Interviewer: The target is a response regulator transcription factor from Hymenobacter, possibly a single domain of it: MKILLVEDDEEKRQQLSHFAHHELGAVVTEARSRQSGVNALLREPFDLIILDMTMPTYDVTPTEDGGRPQAYAGRDILQQMDRHGITTKAIVVTQFDRFGQAEDEITLQVLDAQLEAAFPATYVGAVYYNVGYAGWREALRAVVQQLGFAGTE

The starting binder is a nanobody, numbered sequentially along its chain: QVQLQESGGGLVMTGGSLRLSCAVSGRFSRLAAAAWFRQAPGKEREFVSGMRLRDDSTYSADSVKDRFTISRDKTKNTVYLQMNSLKPEDTAVYYCAATGVRGLEGYFEPEYFAYWGQGTQVTVSS

Predicted starting complex, target first:
């Protein structure tokens, strides 16, 4: 199973990549921004995409700041997948349970329902990533099992 | 898209029983939790009973935990609420609710549920 992991936070990316490799038996390709995530999707096929919602537009490097983190960068990736006819299944894994500001703030549950309605061919759900002891591992395993992957390397 | 439809409400005498059904159309497998809420006239929606769908763990409000049981039929994509020993205080519109978000299944405030049925009236008479 080949997984694209689009995640800018180094610690969360390492935790997710380690889990996918050792517990799901996956080959993991990492991307650290919206743009590098889209580029990876255009370059080769994947069986599953694990996608953060909030991330910078471009990779952060010693000489580049990547731009401000965008609250809905993961949704932008889903839109680009739809535009390019990419039907790979995507799951959102985020440490935020609310998005937006002030009177425009929505819960992760509302965002999940919006993404399901907008991207029914690709979006399969959302997992809340708790920095503490993590139910997210069992949640990810359950989603992978529901998609019918055998957990091969 | 996921849609929820309640059925089974009606008029019942004090001490009676009623079974509510919530039919789920669309991708049931994407759902992480289902719950029943109720709203009496002039009151806020309140949690009744809920279920984490991964392992069928159940949760109930203290006021109903000895009388109401949430369950589901995995083959029919249906969630149930069995209501026994009904009291006039149980009179309300009952709503089925669900969320697709995993990792937050134990939170029972209405804001943690994005899918709602239209409600079914339960009236318990003396």
């Amino acid at each position: 199973m080949k997984i694209l992991l689009v995640e800018d936070d180094e610690e969360k990316r390492q935790q997710l990549s380690h889990f996918a490799h050792h517990e799901l038996g996956a080959v993991v390709t990492e991307a650290r921004s919206r743009q590098s995530g889209v580029n990876a999707l255009l370059r080769e096929p994947f069986d599953l995409i694990i996608l953060d919602m909030t991330m910078p537009t471009y990779d952060v490097t010693p000489t580049e700041d990547g731009g401000r983190p965008q609250a809905y960068a993961g949704r932008d990736i889903l839109q680009q997948m739809d535009r390019h006819g990419i039907t790979t299944k995507a799951i959102v894994v985020t440490q935020f349970d609310r998005f937006g500001q002030a009177e425009d703030e929505i819960t992760l549950q509302v965002l999940d329902a919006q993404l399901e309605a907008a991207f029914p061919a690709t979006y399969v759900g959302a997992v809340y990533y708790n920095v503490g002891y993590a139910g997210w591992r069992e949640a990810l395993r359950a989603v992978v099992q529901q998609l019918g992957f055998a957990g091969t390397e | 898209q996921v849609q929820l439809q309640e059925s089974g409400g009606g008029l019942v005498m004090t001490g009676g029983s009623l079974r509510l059904s919530c039919a789920v159309s669309g991708r049931f497998s994407r759902l992480a939790a289902a719950a029943w809420f109720r709203q009496a006239p002039g009151k806020e929606r309140e949690f009744v009973s809920g279920m984490r769908l991964r392992d069928d763990s159940t949760y109930s409000a203290d006021s109903v935990k000895d009388r109401f049981t949430i369950s589901r039929d995995k083959t029919k994509n249906t969630v149930y609420l069995q209501m026994n020993s009904l009291k006039p205080e149980d009179t309300a519109v009952y709503y089925c609710a669900a969320t697709g978000v995993r990792g937050l299944e134990g939170y029972f405030e209405p804001e943690y549920f994005a899918y709602w049925g239209q409600g079914t009236q339960v009236t318990v008479s003396s």

How does it sit?

Designer: The structures and binding verdicts here all come from prediction, with nothing measured. Binder R102, in CDR3, pairs its backbone with the target strand at A126 and Y128. Nearby, binder V101, Y112, A114 and Y115 lie against the target helix spanning L108 to A113. Two salt bridges join binder R30 to target D112 and binder E111 to target R98.

Interviewer: What comes of R54H in CDR2 with G100K and R102N in CDR3?

Designer: The predicted effect is strongly negative. In the parent, the best design so far, R54 and G100 only graze the target, while R102 rests on target V127, A139 and V143. The variant has no reliable placement, and no single substitution can be blamed.

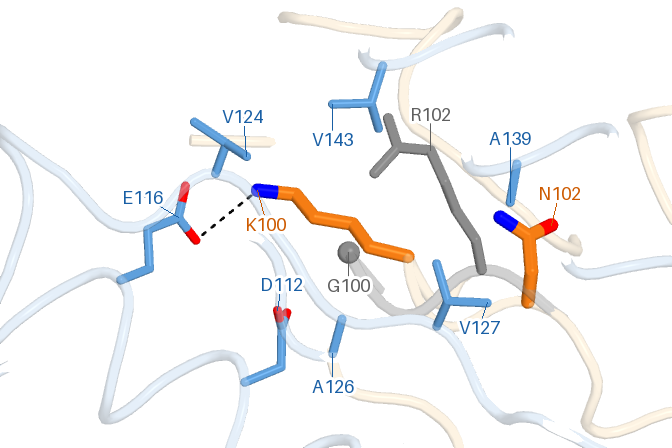
R102N and G100K near target D112, A126 and V127, with old side chains gray, new ones orange and target residues blue. These views use one predicted model apiece and draw its polar contacts as dashes; the description keeps to bonds found in a majority of the models.

Interviewer: And R52L, in CDR2?

Designer: Negative, by prediction. Neither arginine nor leucine keeps a lasting contact with the target, so the contacts leave this unexplained.

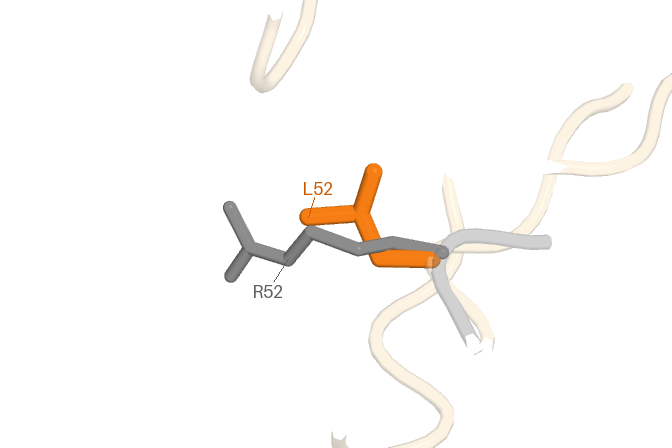
R52L, with no target residue near enough to draw.

Interviewer: What about R30N, in CDR1?

Designer: It has a large negative predicted effect. Arginine bridges to target D112 and leans on E116; with asparagine, no dependable complex emerges. A short, neutral side chain probably offers too little in exchange.

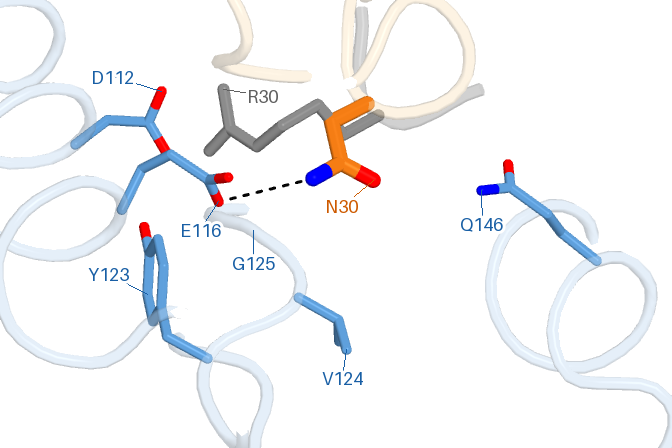
R30N beside target D112, E116 and V124.

Interviewer: How does R102W fare in CDR3?

Designer: The predicted effect is positive, and this becomes the parent. Tryptophan retains the backbone pairing and the contacts with target V127 and V143, trading A139 for A142 and Q146. A broad ring plausibly suits this mostly nonpolar patch better than a charged chain.

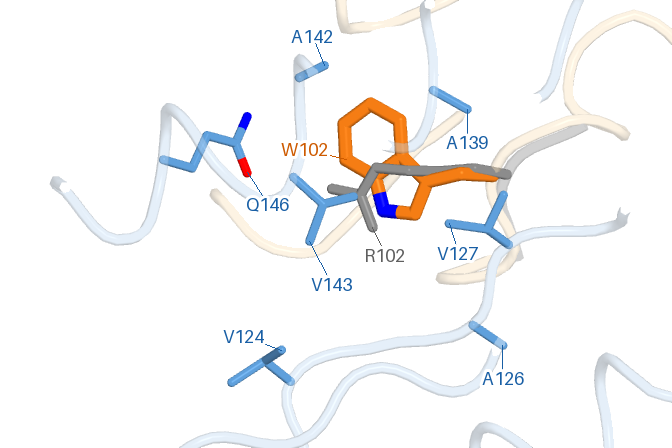
R102W among target V127, A142, V143 and Q146.

Interviewer: Next, S29D in CDR1?

Designer: The prediction is negative. Serine here just brushes target Q146, whereas the aspartate version makes a backbone hydrogen bond to it, and binder R30 gains contact with target V124. Those gains don't account for the decline.

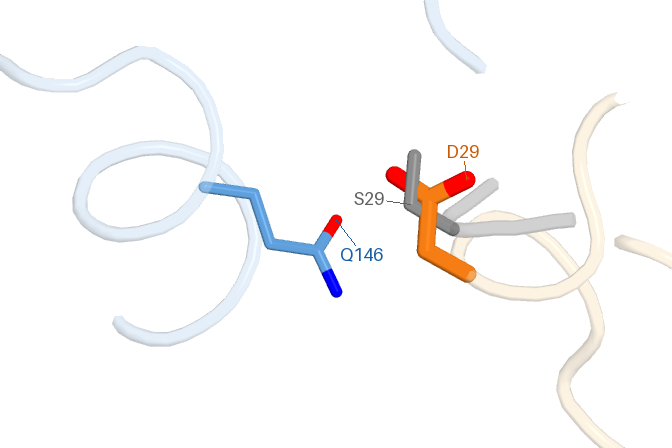
S29D next to target Q146.

Interviewer: Suppose S29D comes with Y112N and A114Q in CDR3?

Designer: That step is predicted to be heavily negative. D29 bonds to target Q146, N112 swaps packing on target Q109 for a hydrogen bond, and Q114 bonds to target D112 while leaving V110. But the binder loses E111's salt bridge, Y115's bond to target E116 and W102's contact with Q146, which may outweigh the new bonds.

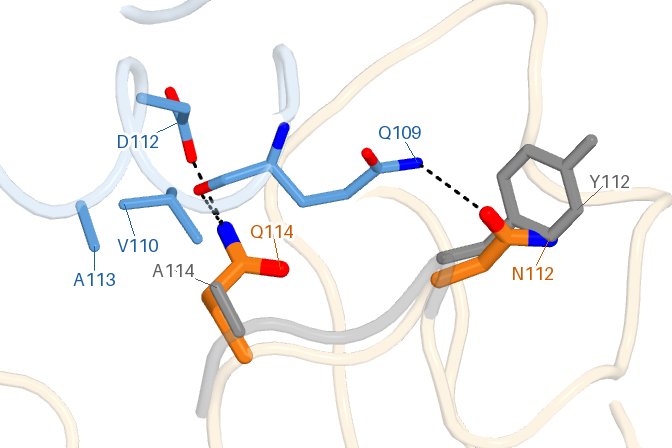
A114Q and Y112N by target Q109, V110 and D112.

Interviewer: What do F113H and A114I do in CDR3?

Designer: Their predicted effect is sharply negative. Histidine loses phenylalanine's faint touch on target Q109, and isoleucine covers Q109 and V110 as alanine does. Despite gains elsewhere, including a bridge from binder R52 to target E138, the E111 bridge and W102's contact with target Q146 disappear, suggesting a shifted fit.

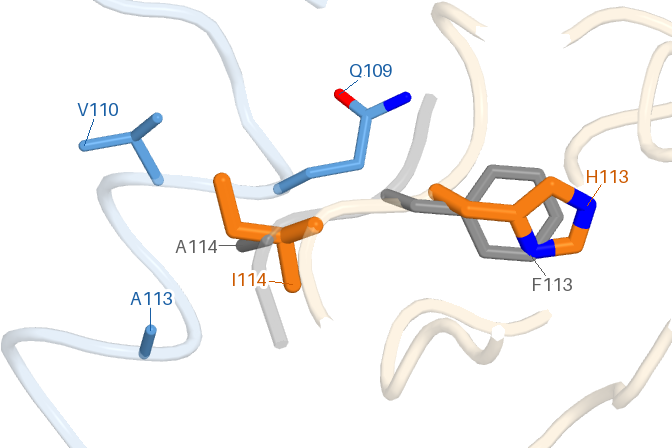
A114I and F113H near target Q109, V110 and A113.

Interviewer: And A114Q alone?

Designer: Strongly negative in the prediction. Alanine tucks against target Q109 and V110, and with glutamine the binder finds no convincing position. A small side chain seems to fit this helix face better.

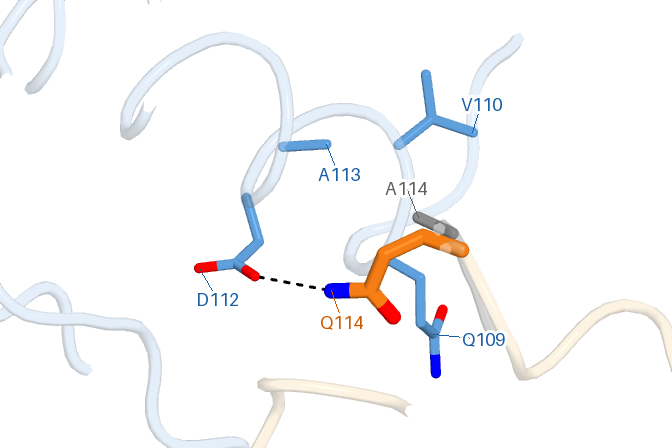
A114Q facing target Q109, V110 and D112.

Interviewer: How about R54P in CDR2 with V101I in CDR3?

Designer: A large negative effect is predicted. The parent's R54 rests on target A142, and V101 on target L108, Q109 and D112. The variant's placement is uncertain. Proline might distort its loop, or isoleucine might crowd the helix; this step can't separate them.

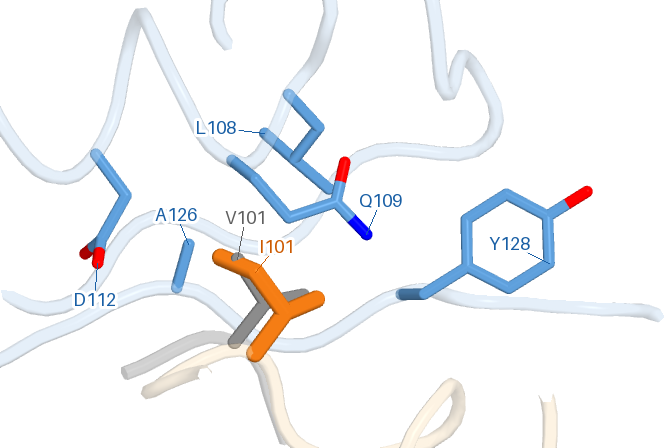
V101I against target L108, Q109 and D112.

Interviewer: What happens with G100R, in CDR3?

Designer: The computed effect is deeply negative. Glycine skims target D112 and A126, and arginine leaves no trustworthy pose. Although acidic residues are close, the loop may need glycine's small size or flexibility.

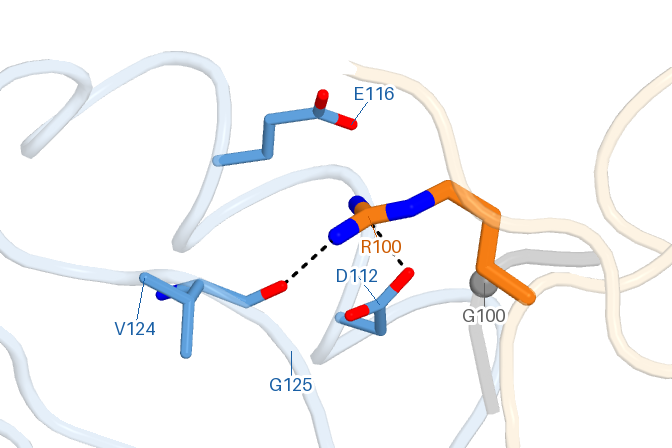
G100R near target D112, E116 and V124.

Interviewer: And G100R together with S29D and A114Q?

Designer: Again the predicted effect is strongly negative. Here R100 does bridge to target D112 and E116, Q114 bonds to target Q109 and D112, and D29 to Q146. Yet binder R30 loses its hold on D112 and E116, and W102 comes off target V143. The new arginine appears to displace the existing one.

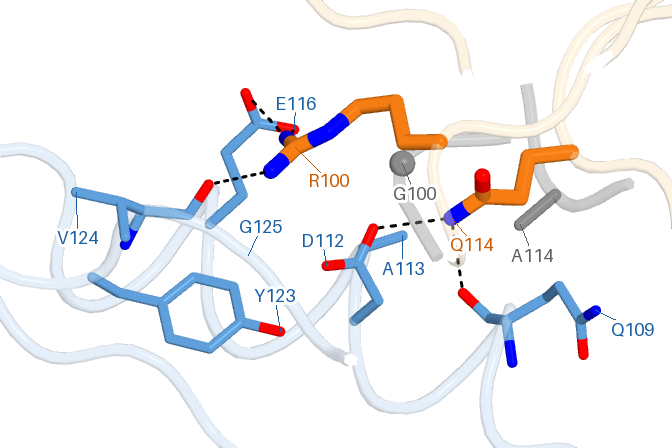
G100R and A114Q by target Q109, D112 and E116.

Interviewer: What of E111K with A114T, both in CDR3?

Designer: Very negative, according to the prediction. Lysine replaces the salt bridge to target R98 with a like charge, a plausible source of repulsion. Threonine bonds to the backbone of target Q109 but leaves V110, so either substitution could contribute.

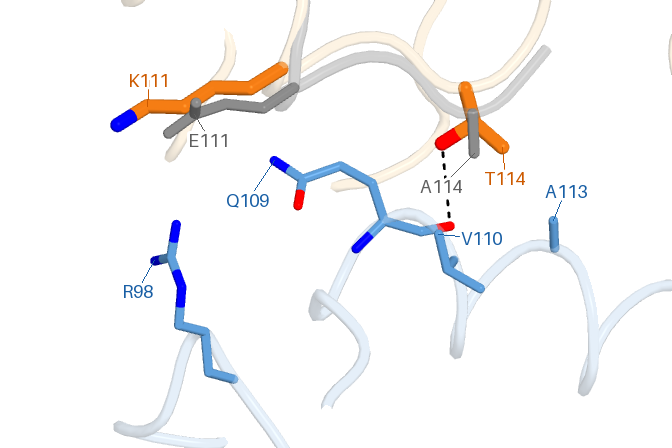
A114T and E111K near target R98, Q109 and V110.

Interviewer: Where does R30Y with Y112N lead?

Designer: To a positive predicted effect, and both carry forward. Tyrosine gives up target D112 and E116 to lie on V124 and L147, while N112 retains only a light touch on target Q109. The ring may compensate through nonpolar packing, though neither substitution can be credited alone.

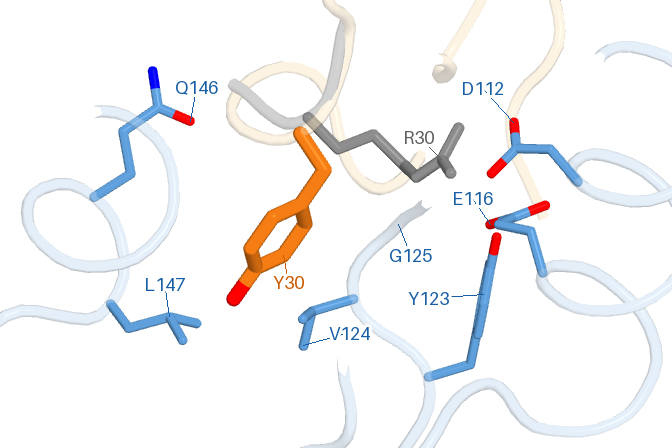
R30Y among target D112, E116, V124 and L147.

Interviewer: Then S29D, Y30R and G100R?

Designer: The predicted effect is severely negative. In this parent, S29 and G100 make backbone hydrogen bonds to target Q146 and D112 respectively, and Y30 covers target V124 and L147. The variant has no credible pose, echoing G100R alone.

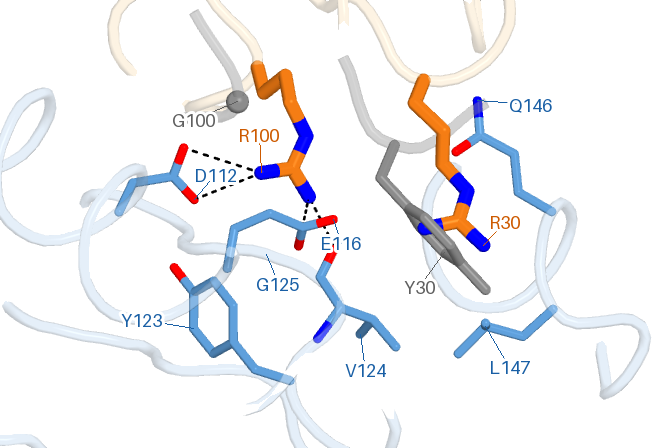
G100R and Y30R near target D112, E116 and V124.

Interviewer: And just S29D with A114Q?

Designer: That pair also has a large negative predicted effect. Q114 adds a hydrogen bond to target D112, but position 29 loses its bond to target Q146, which now meets binder Y30 instead of W102. Each substitution has also hurt separately in an earlier parent.

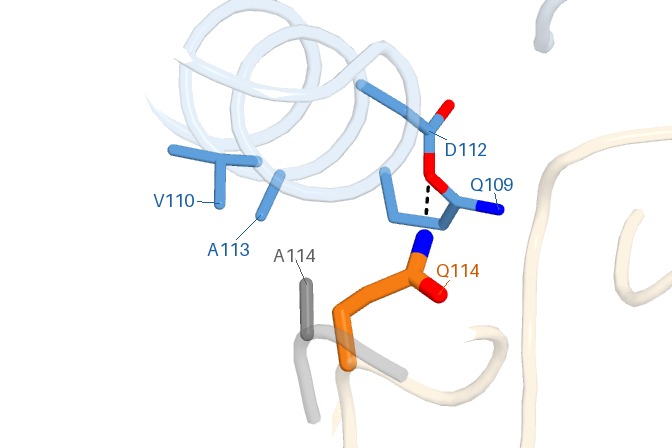
A114Q alongside target Q109, D112 and A113.

Interviewer: What about R27S in CDR1 with N112Y?

Designer: The predicted effect is negative. R27 bridges to target E116 and bonds to the backbone of Y123; serine does neither. Tyrosine regains packing on target Q109, but binder V2, Y30 and W102 each lose a contact. Removing R27 may loosen this edge, though it isn't changed alone.

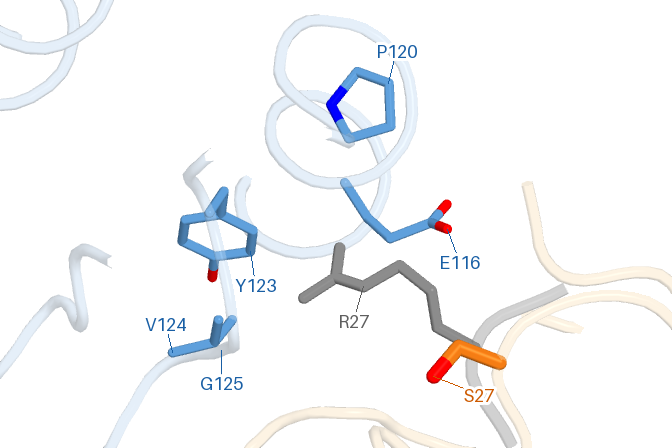
R27S near target E116, Y123 and V124.

Interviewer: How do S29D and Y30R fare with P110L in CDR3?

Designer: Their predicted effect is positive, making a new parent. R30 trades tyrosine's packing for the bridge to target D112, contact with E116 and a bond to the V124 backbone. D29 only grazes target Q146, binder R54 leaves target A142, and neither proline nor leucine at 110 holds a contact. The restored arginine may help, or leucine may relax the loop, but neither is isolated.

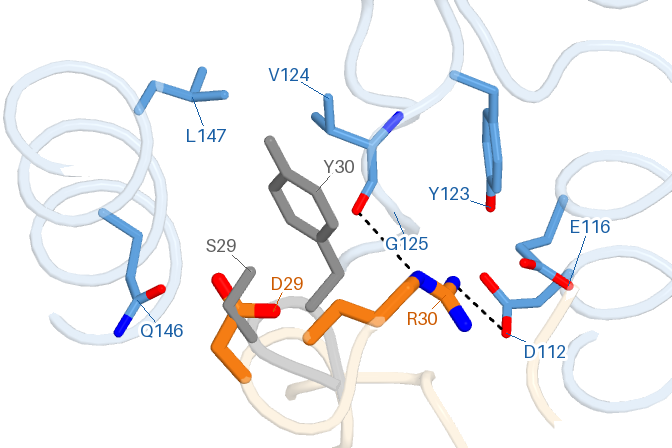
Y30R and S29D by target D112, E116, V124 and Q146.

Interviewer: And G103F, in CDR3?

Designer: Strongly negative, the prediction says. Glycine lightly touches target Y128, and phenylalanine leaves the complex unresolved. A bulky ring may disturb the backbone pairing next door.

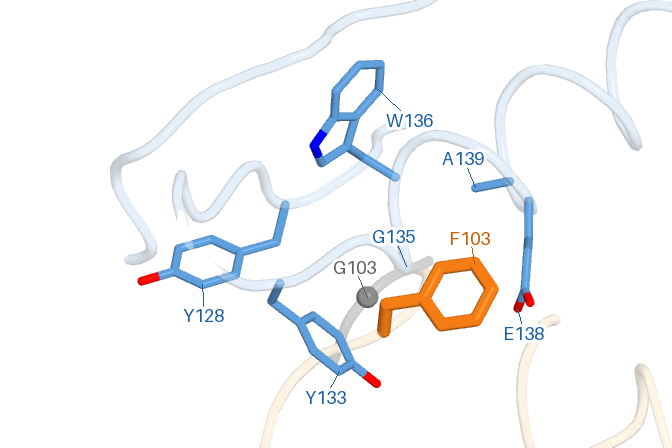
G103F near target Y128, Y133 and W136.

Interviewer: Which design is best overall?

Designer: The one carrying S29D, R102W, P110L and Y112N, with arginine back at 30: QVQLQESGGGLVMTGGSLRLSCAVSGRFDRLAAAAWFRQAPGKEREFVSGMRLRDDSTYSADSVKDRFTISRDKTKNTVYLQMNSLKPEDTAVYYCAATGVWGLEGYFELENFAYWGQGTQVTVSS

Its predicted binding is far better than the start's, with moderate confidence in the interface.

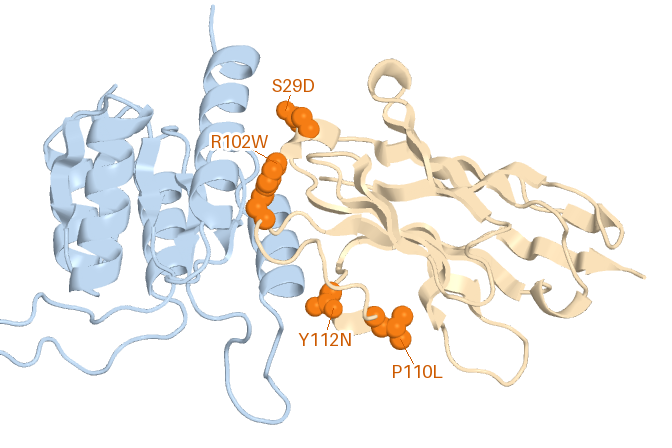
The whole final complex, target pale blue and binder pale orange, with side chains that differ from the start as orange spheres.

Interviewer: So what does this target want from a binder?

Designer: The predictions favor backbone pairing with the target's A126 and Y128 strand, with tryptophan at binder 102 covering the nonpolar patch around target V127 and A142. That is the only substitution shown to help alone. Binder V101, L104, A114 and Y115 supply further packing.

They also favor complementary charges: binder E111 opposite target R98, and R30 opposite target D112 and E116, though tyrosine at 30 offers another fit. R27 seems worth retaining too.

Keep glycine at binder 100 and 103 and alanine at 114, since every variant enlarging them fares far worse in prediction. Avoid asparagine at 30, a positive charge facing target R98, and new polar bonds that cost established contacts.